# Mutating a minibinder against a RelE/ParE family toxin

The target was a type II toxin-antitoxin system toxin of the RelE/ParE family, from the Terrabacteria group, possibly a single domain of it: MNLKYKVTFSSEAEKNLRKIDRVTARRIFISLEELSNDPFNNPNTKKMKGKEGMIFRLRVGAYRIIYEVLNNELIIFVVRIGPRGDIYK

The starting design was an 88-residue minibinder: MKISKEDKKKIKDILEFIEMLARIQGLDSEVVKELRDYVESFIGGGEFDPEEQKEKYKKFKEAFKDSEVLLDLIDELFDLMERVSKRR

Modelled complex:
């Protein structure tokens, strides 16, 4: 049984999205929808080491999405979106 | 009203993008369906009413007001529909 999560975006993540071409953004949204239906069995996710709480990264092609799972609220809170080399700064 | 295949595709592409983003954010499915119905009527050759267009635009901007990306997409969609409505 899989609970459905909502995806919300931080102000920074919204700024990131507005700079990304529509083709890439569509791939990101498809991946986020898959994540929202099953956030804990997605092979493209990894928990971020050295981070407190439930902070993860989702891989979508050359992009990484940093997000937090607010499990009590059933929310996937997207913190940042960016290319591989820049997302961890 | 006659709408080219190319214009229909552009309008549908933007609508599908709005629907996807609204769905993942958990926004009201009835509002999204209302948008789809209006757009489908427009591209299906339904009568164009500038006053209804203004009312719908206001409604969807309010419904999606918490998402800057959705607001941009609504602007893009309605701007395109307005431009298409002026072609003969």
């Amino acid at each position: 049984m899989n609970l459905k999560y909502k995806v919300t975006f931080s102000s920074e993540a919204e700024k990131n999205l507005r700079k990304i071409d529509r083709v890439t953004a569509r791939r990101i949204f498809i991946s986020l929808e898959e994540l929202s239906n099953d956030p804990f069995n997605n092979p493209n996710t990894k928990k971020m080491k050295g981070k407190e709480g439930m902070i993860f990264r989702l891989r979508v092609g050359a992009y990484r999405i940093i997000y937090e799972v607010l499990n009590n609220e059933l929310i996937i809170f997207v913190v940042r979106i960016g290319p591989r080399g820049d997302i961890y700064k | 009203m006659k709408i080219s295949k190319e214009d229909k595709k552009k309008i549908k592409d933007i609508l599908e993008f709005i629907e996807m983003l609204a769905r993942i954010q958990g926004l009201d499915s009835e509002v999204v369906k209302e948008l789809r119905d209006y757009v489908e009527s427009f591209i299906g050759g339904g009568e164009f009413d500038p006053e209804e267009q203004k009312e719908k635009y206001k409604k969807f901007k309010e419904a999606f007001k918490d998402s800057e990306v959705l607001l941009d997409l609504i602007d893009e969609l309605f701007d395109l529909m307005e431009r298409v409505s002026k072609r003969r």

The site on the target combined a strand (K6 to F9) with a helical surface. Hydrophobic V7, F9, L17, F29, I30 and L32 lay among basic R18, R22 and R26 and acidic E14 and E33. The binder faced this site with its first and fourth helices.

All structures and binding effects described here were computed, not measured in a laboratory. In each round, a script mutated the working design, meaning the best binder so far, and the variant was compared with it.

## Round 1: E16→Q/D72→L

Binder E16, in helix 1, only grazed target R26, while D72, in helix 4, formed a salt bridge with target R18. Replacing both acids was predicted to be harmful, and the variant was dropped. Q16 still grazed R26, and L72 packed against R18 without a charge pair. Removing two negative charges beside arginines may have been unfavorable, or leucine may have suited this polar spot poorly.

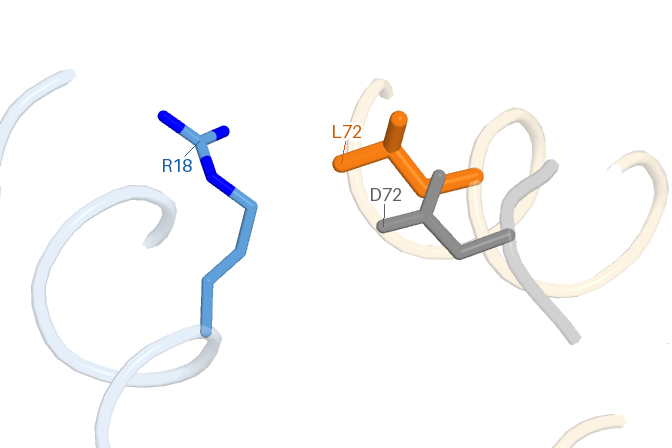
D72→L beside target R18, with the old side chain in gray, the new one in orange and target residues in blue. Only one of the repeated predictions is pictured each time, with dashes for its possible hydrogen bonds; some don't hold up in repeat predictions, and the text doesn't count them.

## Round 2: R23→K

In helix 1, binder R23 made a salt bridge with target E33. Lysine was predicted to be harmless but no better, so arginine stayed. K23 kept the bridge and also packed against E33, suggesting that either long, positive side chain could serve.

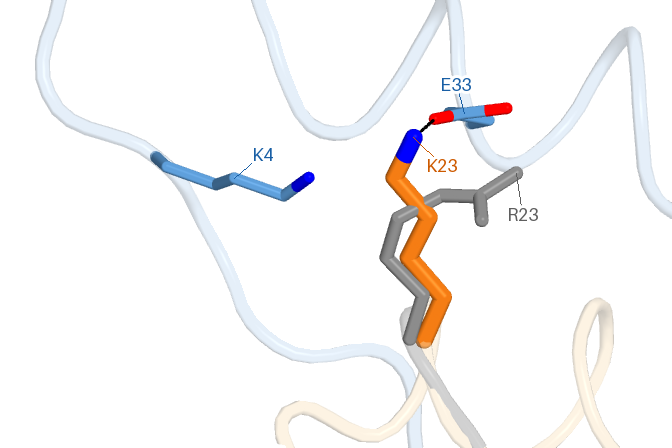
R23→K with target K4 and E33.

## Round 3: M20→Q/G26→Y

Binder M20 rested on target R26, F29 and I30, and G26, in a binder loop, lightly touched target K6. The pair of mutations was predicted to be harmful and was discarded. Q20 hydrogen-bonded to the backbone of target R26 and still met F29, but no longer packed on I30. Y26 found no lasting partner. A polar amide may have been a poor cover for this hydrophobic patch, although losing a flexible loop glycine could also have mattered.

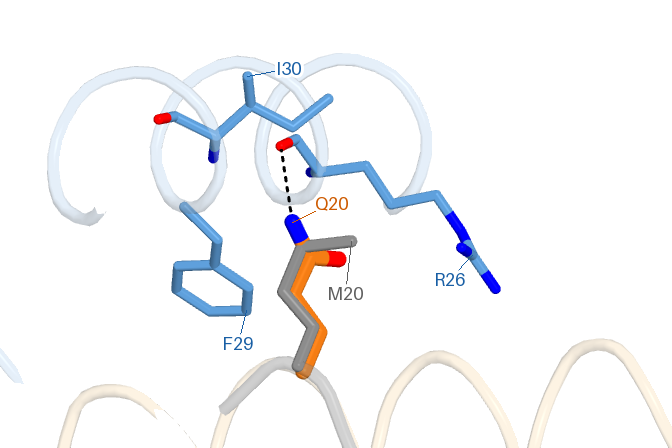
M20→Q with target R26, F29 and I30.

## Round 4: L73→Y

Binder L73, in helix 4, made only marginal contact with target R22. Tyrosine here was predicted to be helpful, and it entered the working design. Y73 reached target F29 as well as R22, though it touched both lightly. Elsewhere, binder E16 gained a salt bridge with target R26, while M20 lost its packing on target I30. An aromatic ring plausibly suits a space between an arginine and a phenylalanine, but such light contacts explain the gain only in part.

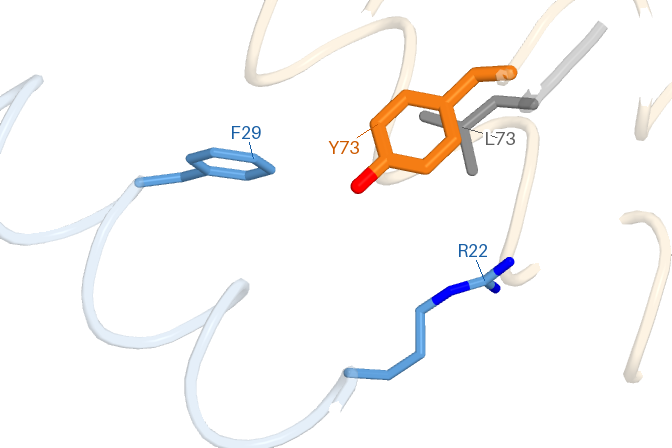
L73→Y with target R22 and F29.

## Round 5: D13→I/E76→D

Binder D13, in helix 1, had no stable contact with the target, whereas E76, in helix 4, paired with target R22. Together the mutations were predicted to be harmful, leaving the working design unchanged. D76 preserved the salt bridge and I13 remained out of contact, so the contacts did not account for the loss.

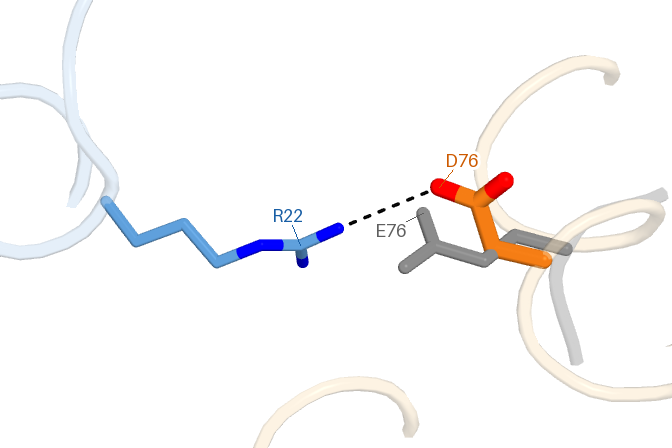
E76→D beside target R22.

## Round 6: Y73→M/E76→Q

This round altered two binder residues near target R22: Y73, which brushed it and F29, and its salt-bridge partner E76. The prediction was that the combination would be harmful, and it was set aside. M73 and Q76 each barely reached R22. The salt bridges from binder E16 to target R26 and from binder D72 to target R18 also disappeared. Weaker charge pairing was a likely cause, though its share could not be separated from the loss of the ring.

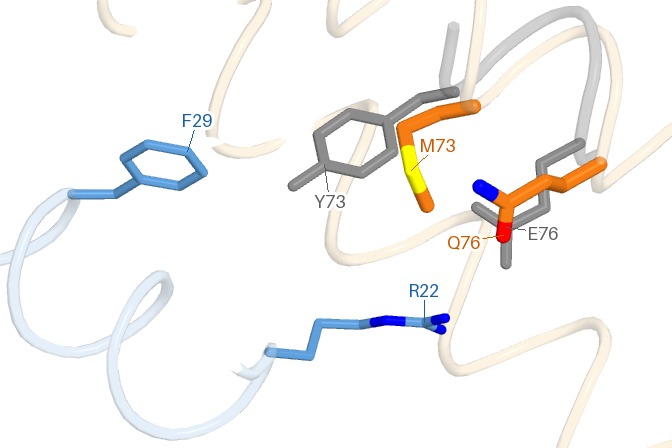
E76→Q and Y73→M with target R22 and F29.

## Round 7: I24→P/Y73→R

Binder I24, in helix 1, formed a backbone-to-backbone hydrogen bond with target V7 and packed on V7, L32 and E33. Y73 lay at the edge of target R22 and F29. This variant was predicted to be severely harmful and was rejected. It could not be placed on the target with confidence, so no new contacts could be read. Proline lacks a backbone amide hydrogen and distorts helices, which could have upset the pairing with V7, while R73 may have been repelled by R22.

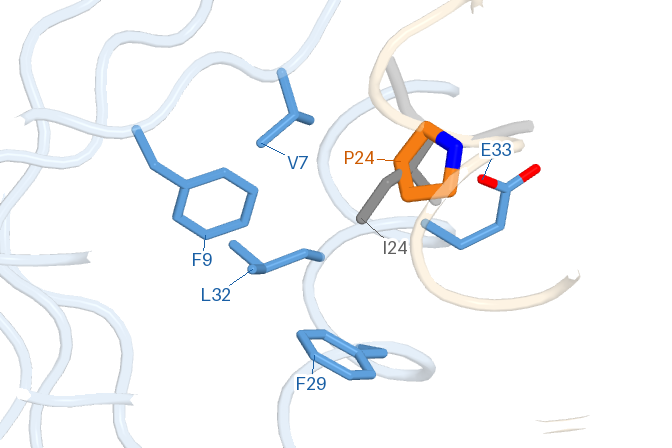
I24→P with target V7, F9, F29, L32 and E33.

## Round 8: R23→K/E76→R

Binder R23 and E76 held salt bridges with target E33 and R22, respectively. Mutated together, they gave a variant in which the change was predicted to be harmful, and neither mutation was kept. K23 maintained its bridge, but R76 lost the pairing with R22 and only skimmed target R18. Since R23→K alone had been tolerated in round 2, the charge reversal among the target's arginines was the likelier cause.

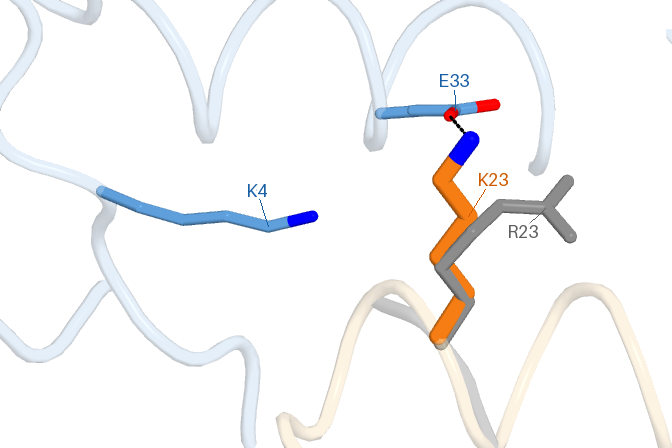
R23→K with target K4 and E33.

## Round 9: I14→M/Y73→D

Binder I14, in helix 1, and Y73 both grazed target R22, with Y73 also near target F29. These mutations were predicted to be very harmful and were abandoned. No reliable bound arrangement emerged. Aspartate might have complemented R22 in charge, but it is short, favors helices poorly and offers little to F29. A contribution from M14 could not be excluded.

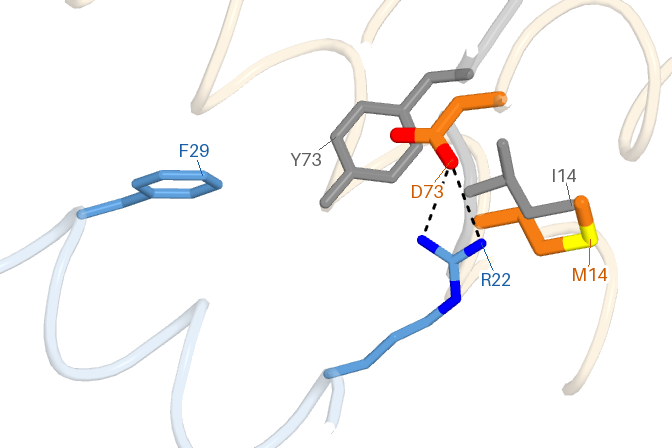
Y73→D and I14→M with target R22 and F29.

## Round 10: F17→W/Q25→F

Binder F17 lay against target R22, R26 and F29, and Q25 against target F9. Enlarging both helix 1 residues was predicted to be strongly harmful, so the working design stood. The modelled complex was too uncertain to show contacts. One or both larger rings may have crowded the helix away from the target.

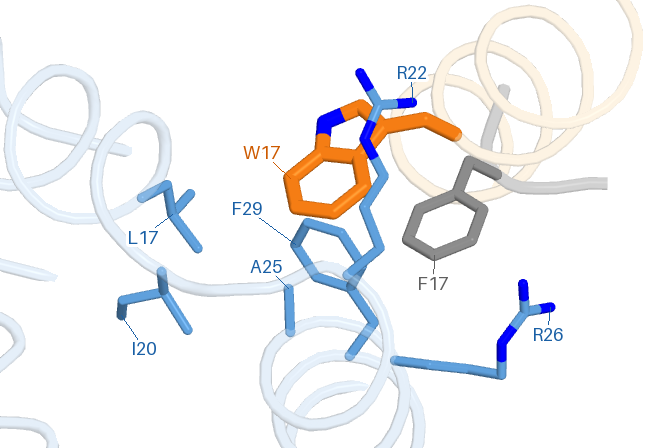
F17→W with target L17, I20, R22, A25, R26 and F29.

## Round 11: F17→I/E68→K

Binder F17 packed on target R22, R26 and F29. E68, in helix 4, made a backbone hydrogen bond to target E14 and packed against it, bringing two acids together. The double mutation was predicted to be helpful, and both changes were carried forward.

I17 kept the same partners with a smaller side chain, and K68 packed on E14 without the hydrogen bond or a salt bridge. Binder I14, M20 and V69 gained packing on target R22, I30 and F9, respectively, although binder I24 lost target L32. Closer seating of the helices and relief of charge repulsion were both plausible reasons, but neither mutation was tested alone.

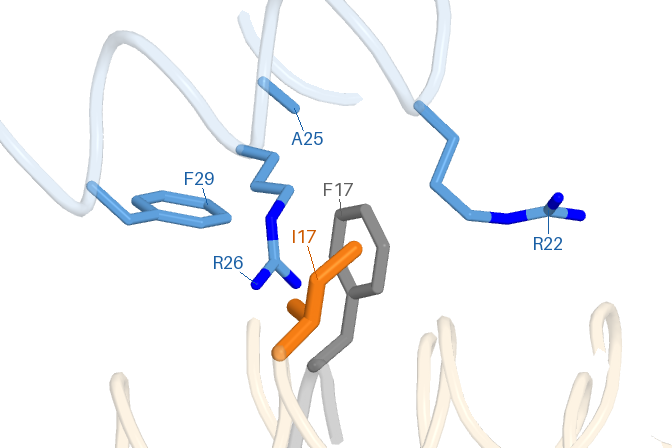
F17→I with target R22, A25, R26 and F29.

## Round 12: K68→R

Binder K68 lay against target E14. The exchange for arginine was predicted to be harmless, with no advantage, and lysine was retained. R68 packed on E14 in the same way, consistent with a position that accepts either basic residue.

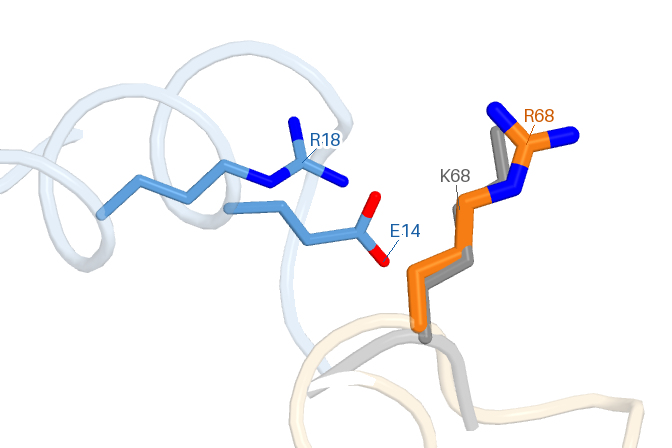
K68→R with target E14 and R18.

## Round 13: I14→L/R23→Q

Binder I14 now packed on target R22, and R23 still bridged to target E33. Changing the two was predicted to be harmful, and the variant was not adopted. L14 preserved the packing, whereas Q23 made a neutral hydrogen bond in place of the salt bridge. Given the earlier tolerance of lysine, the missing positive charge was a reasonable explanation, though L14 may have contributed.

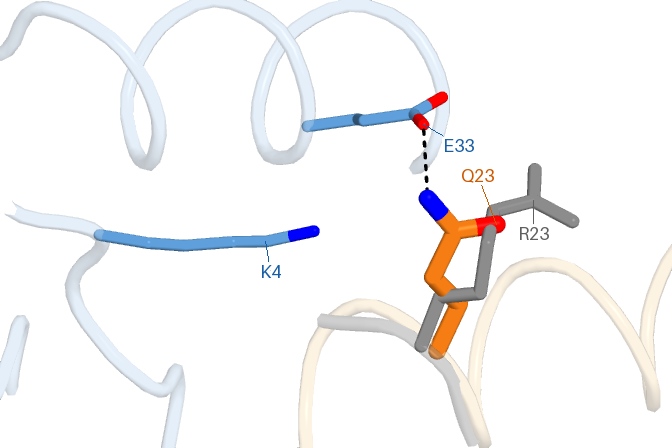
R23→Q with target K4 and E33.

## Round 14: M20→I/D72→N

Binder M20 covered target R26, F29 and I30, and D72 was paired with target R18. The two mutations were jointly predicted to be helpful and became part of the working design. I20 packed on F29 and I30, N72 hardly touched R18, and binder Q25 gained a hydrogen bond to the backbone of target V7.

A compact, less flexible hydrophobic residue may have fitted the patch better, although the credit could not be divided. The bridge to R18 appeared dispensable here, so its loss may not have been what hurt in round 1.

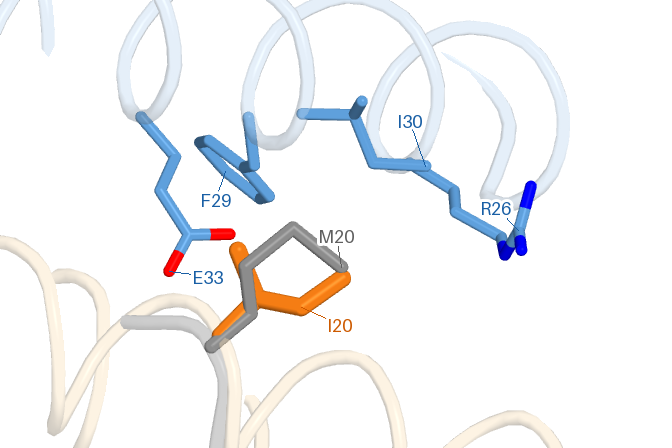
M20→I with target R26, F29, I30 and E33.

## Round 15: I14→E/V69→W

Binder I14 rested on target R22, while V69, in helix 4, sat against target F9, E14 and L17. A strongly harmful effect was predicted, and the variant was discarded. Binder E14 formed a salt bridge with R22, and W69 added target F29 to the valine's partners. However, binder Q25 lost both its hydrogen bond to target V7 and its packing on F9, and E16 no longer packed on target R26. The bulky indole may have displaced helix 1, though the new charge at position 14 could also have been costly.

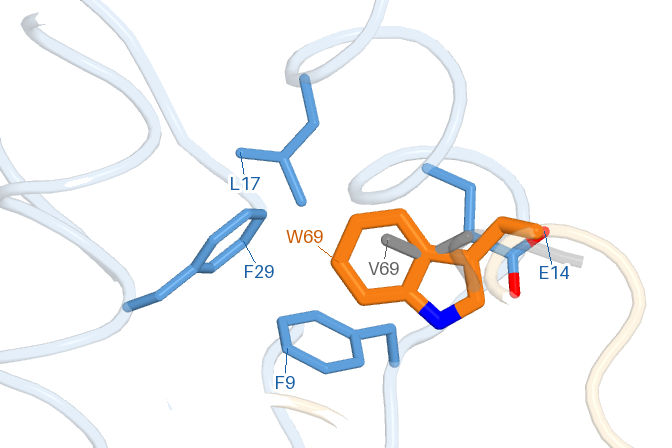
V69→W with target F9, E14, L17 and F29.

## Round 16: L21→W

Binder L21, in helix 1, packed between target F9 and F29. On its own, tryptophan was predicted to be severely harmful, so leucine remained. W21 touched both rings and reached target V7, and several contacts appeared elsewhere. Yet the backbone hydrogen bond between binder I24 and V7 broke, and binder Q25 left F9. The larger side chain probably pried the end of the helix from the target strand, a cost that extra packing did not repay.

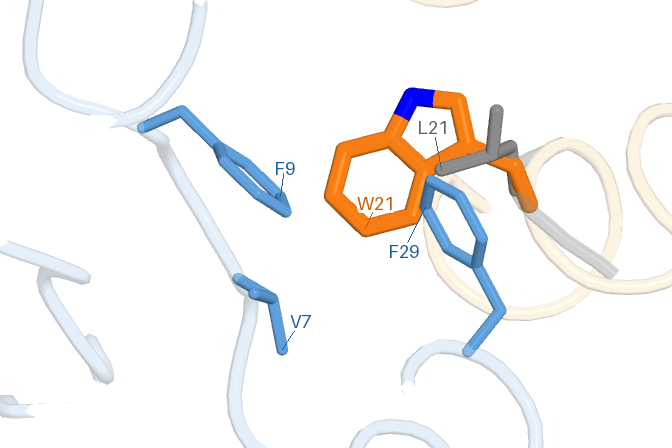
L21→W with target V7, F9 and F29.

## Round 17: E51→K/E76→D

Binder E51, in helix 3, had no persistent target contact, and E76 bridged to target R22. This combination was predicted to be harmless but brought no gain, and it was not kept. K51 stayed out of contact and D76 held the bridge. The apparent tolerance of aspartate suggested that D13→I had caused the loss in round 5, although the surrounding sequence had since changed.

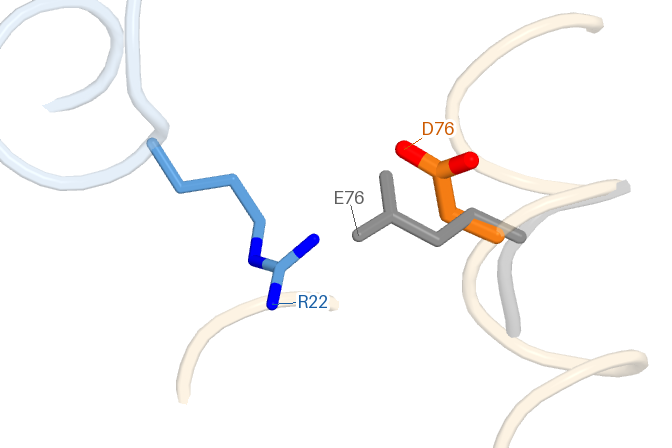
E76→D beside target R22.

## The final design

The best design overall came from round 14 and carried F17→I/M20→I/E68→K/D72→N/L73→Y: MKISKEDKKKIKDILEIIEILARIQGLDSEVVKELRDYVESFIGGGEFDPEEQKEKYKKFKEAFKDSKVLLNYIDELFDLMERVSKRR

It was predicted to be far better than the starting design, with a confidently modelled interface in which binder Y73 now packed on target F29.

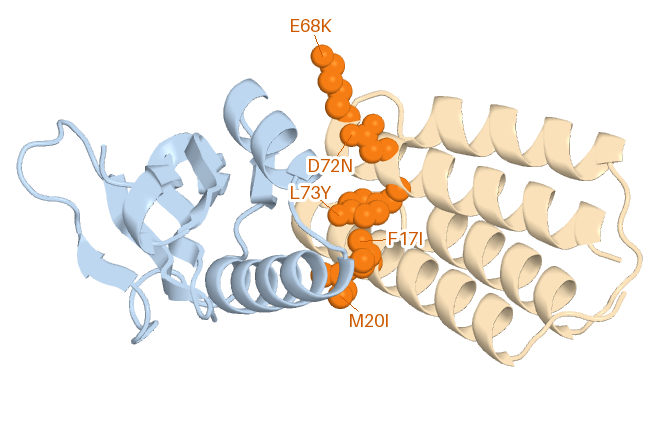
The whole final complex, with the target in pale blue, the binder in pale orange and the side chains that differ from the start as orange spheres.

## What this target wants from a binder

The predictions favored medium-sized hydrophobic residues at the center of the interface. Binder I17, I20 and L21 gathered around target F29, I14 lay on target R22, and V69 covered target F9 and L17. Tyrosine at binder position 73 provided the only gain traced to a single mutation. At the target strand, the favored arrangement had binder I24 and Q25 hydrogen-bonded to the backbone of V7.

Around this core, the predictions favored arginine or lysine at binder position 23 for target E33, an acid at 76 for target R22, and lysine or arginine at 68 beside target E14. Binder E16 paired with target R26, while position 72 could be a neutral amide.

They argued against tryptophan at binder position 21. With less certainty, because these mutations came in pairs, they also disfavored tryptophan at 17 or 69, phenylalanine at 25, proline at 24, glutamine at 20, a charge at 73, and loss of the charges at 23 and 76. Added contacts were no guarantee of better predicted binding, particularly when they came at the expense of the hydrogen bonds to target V7.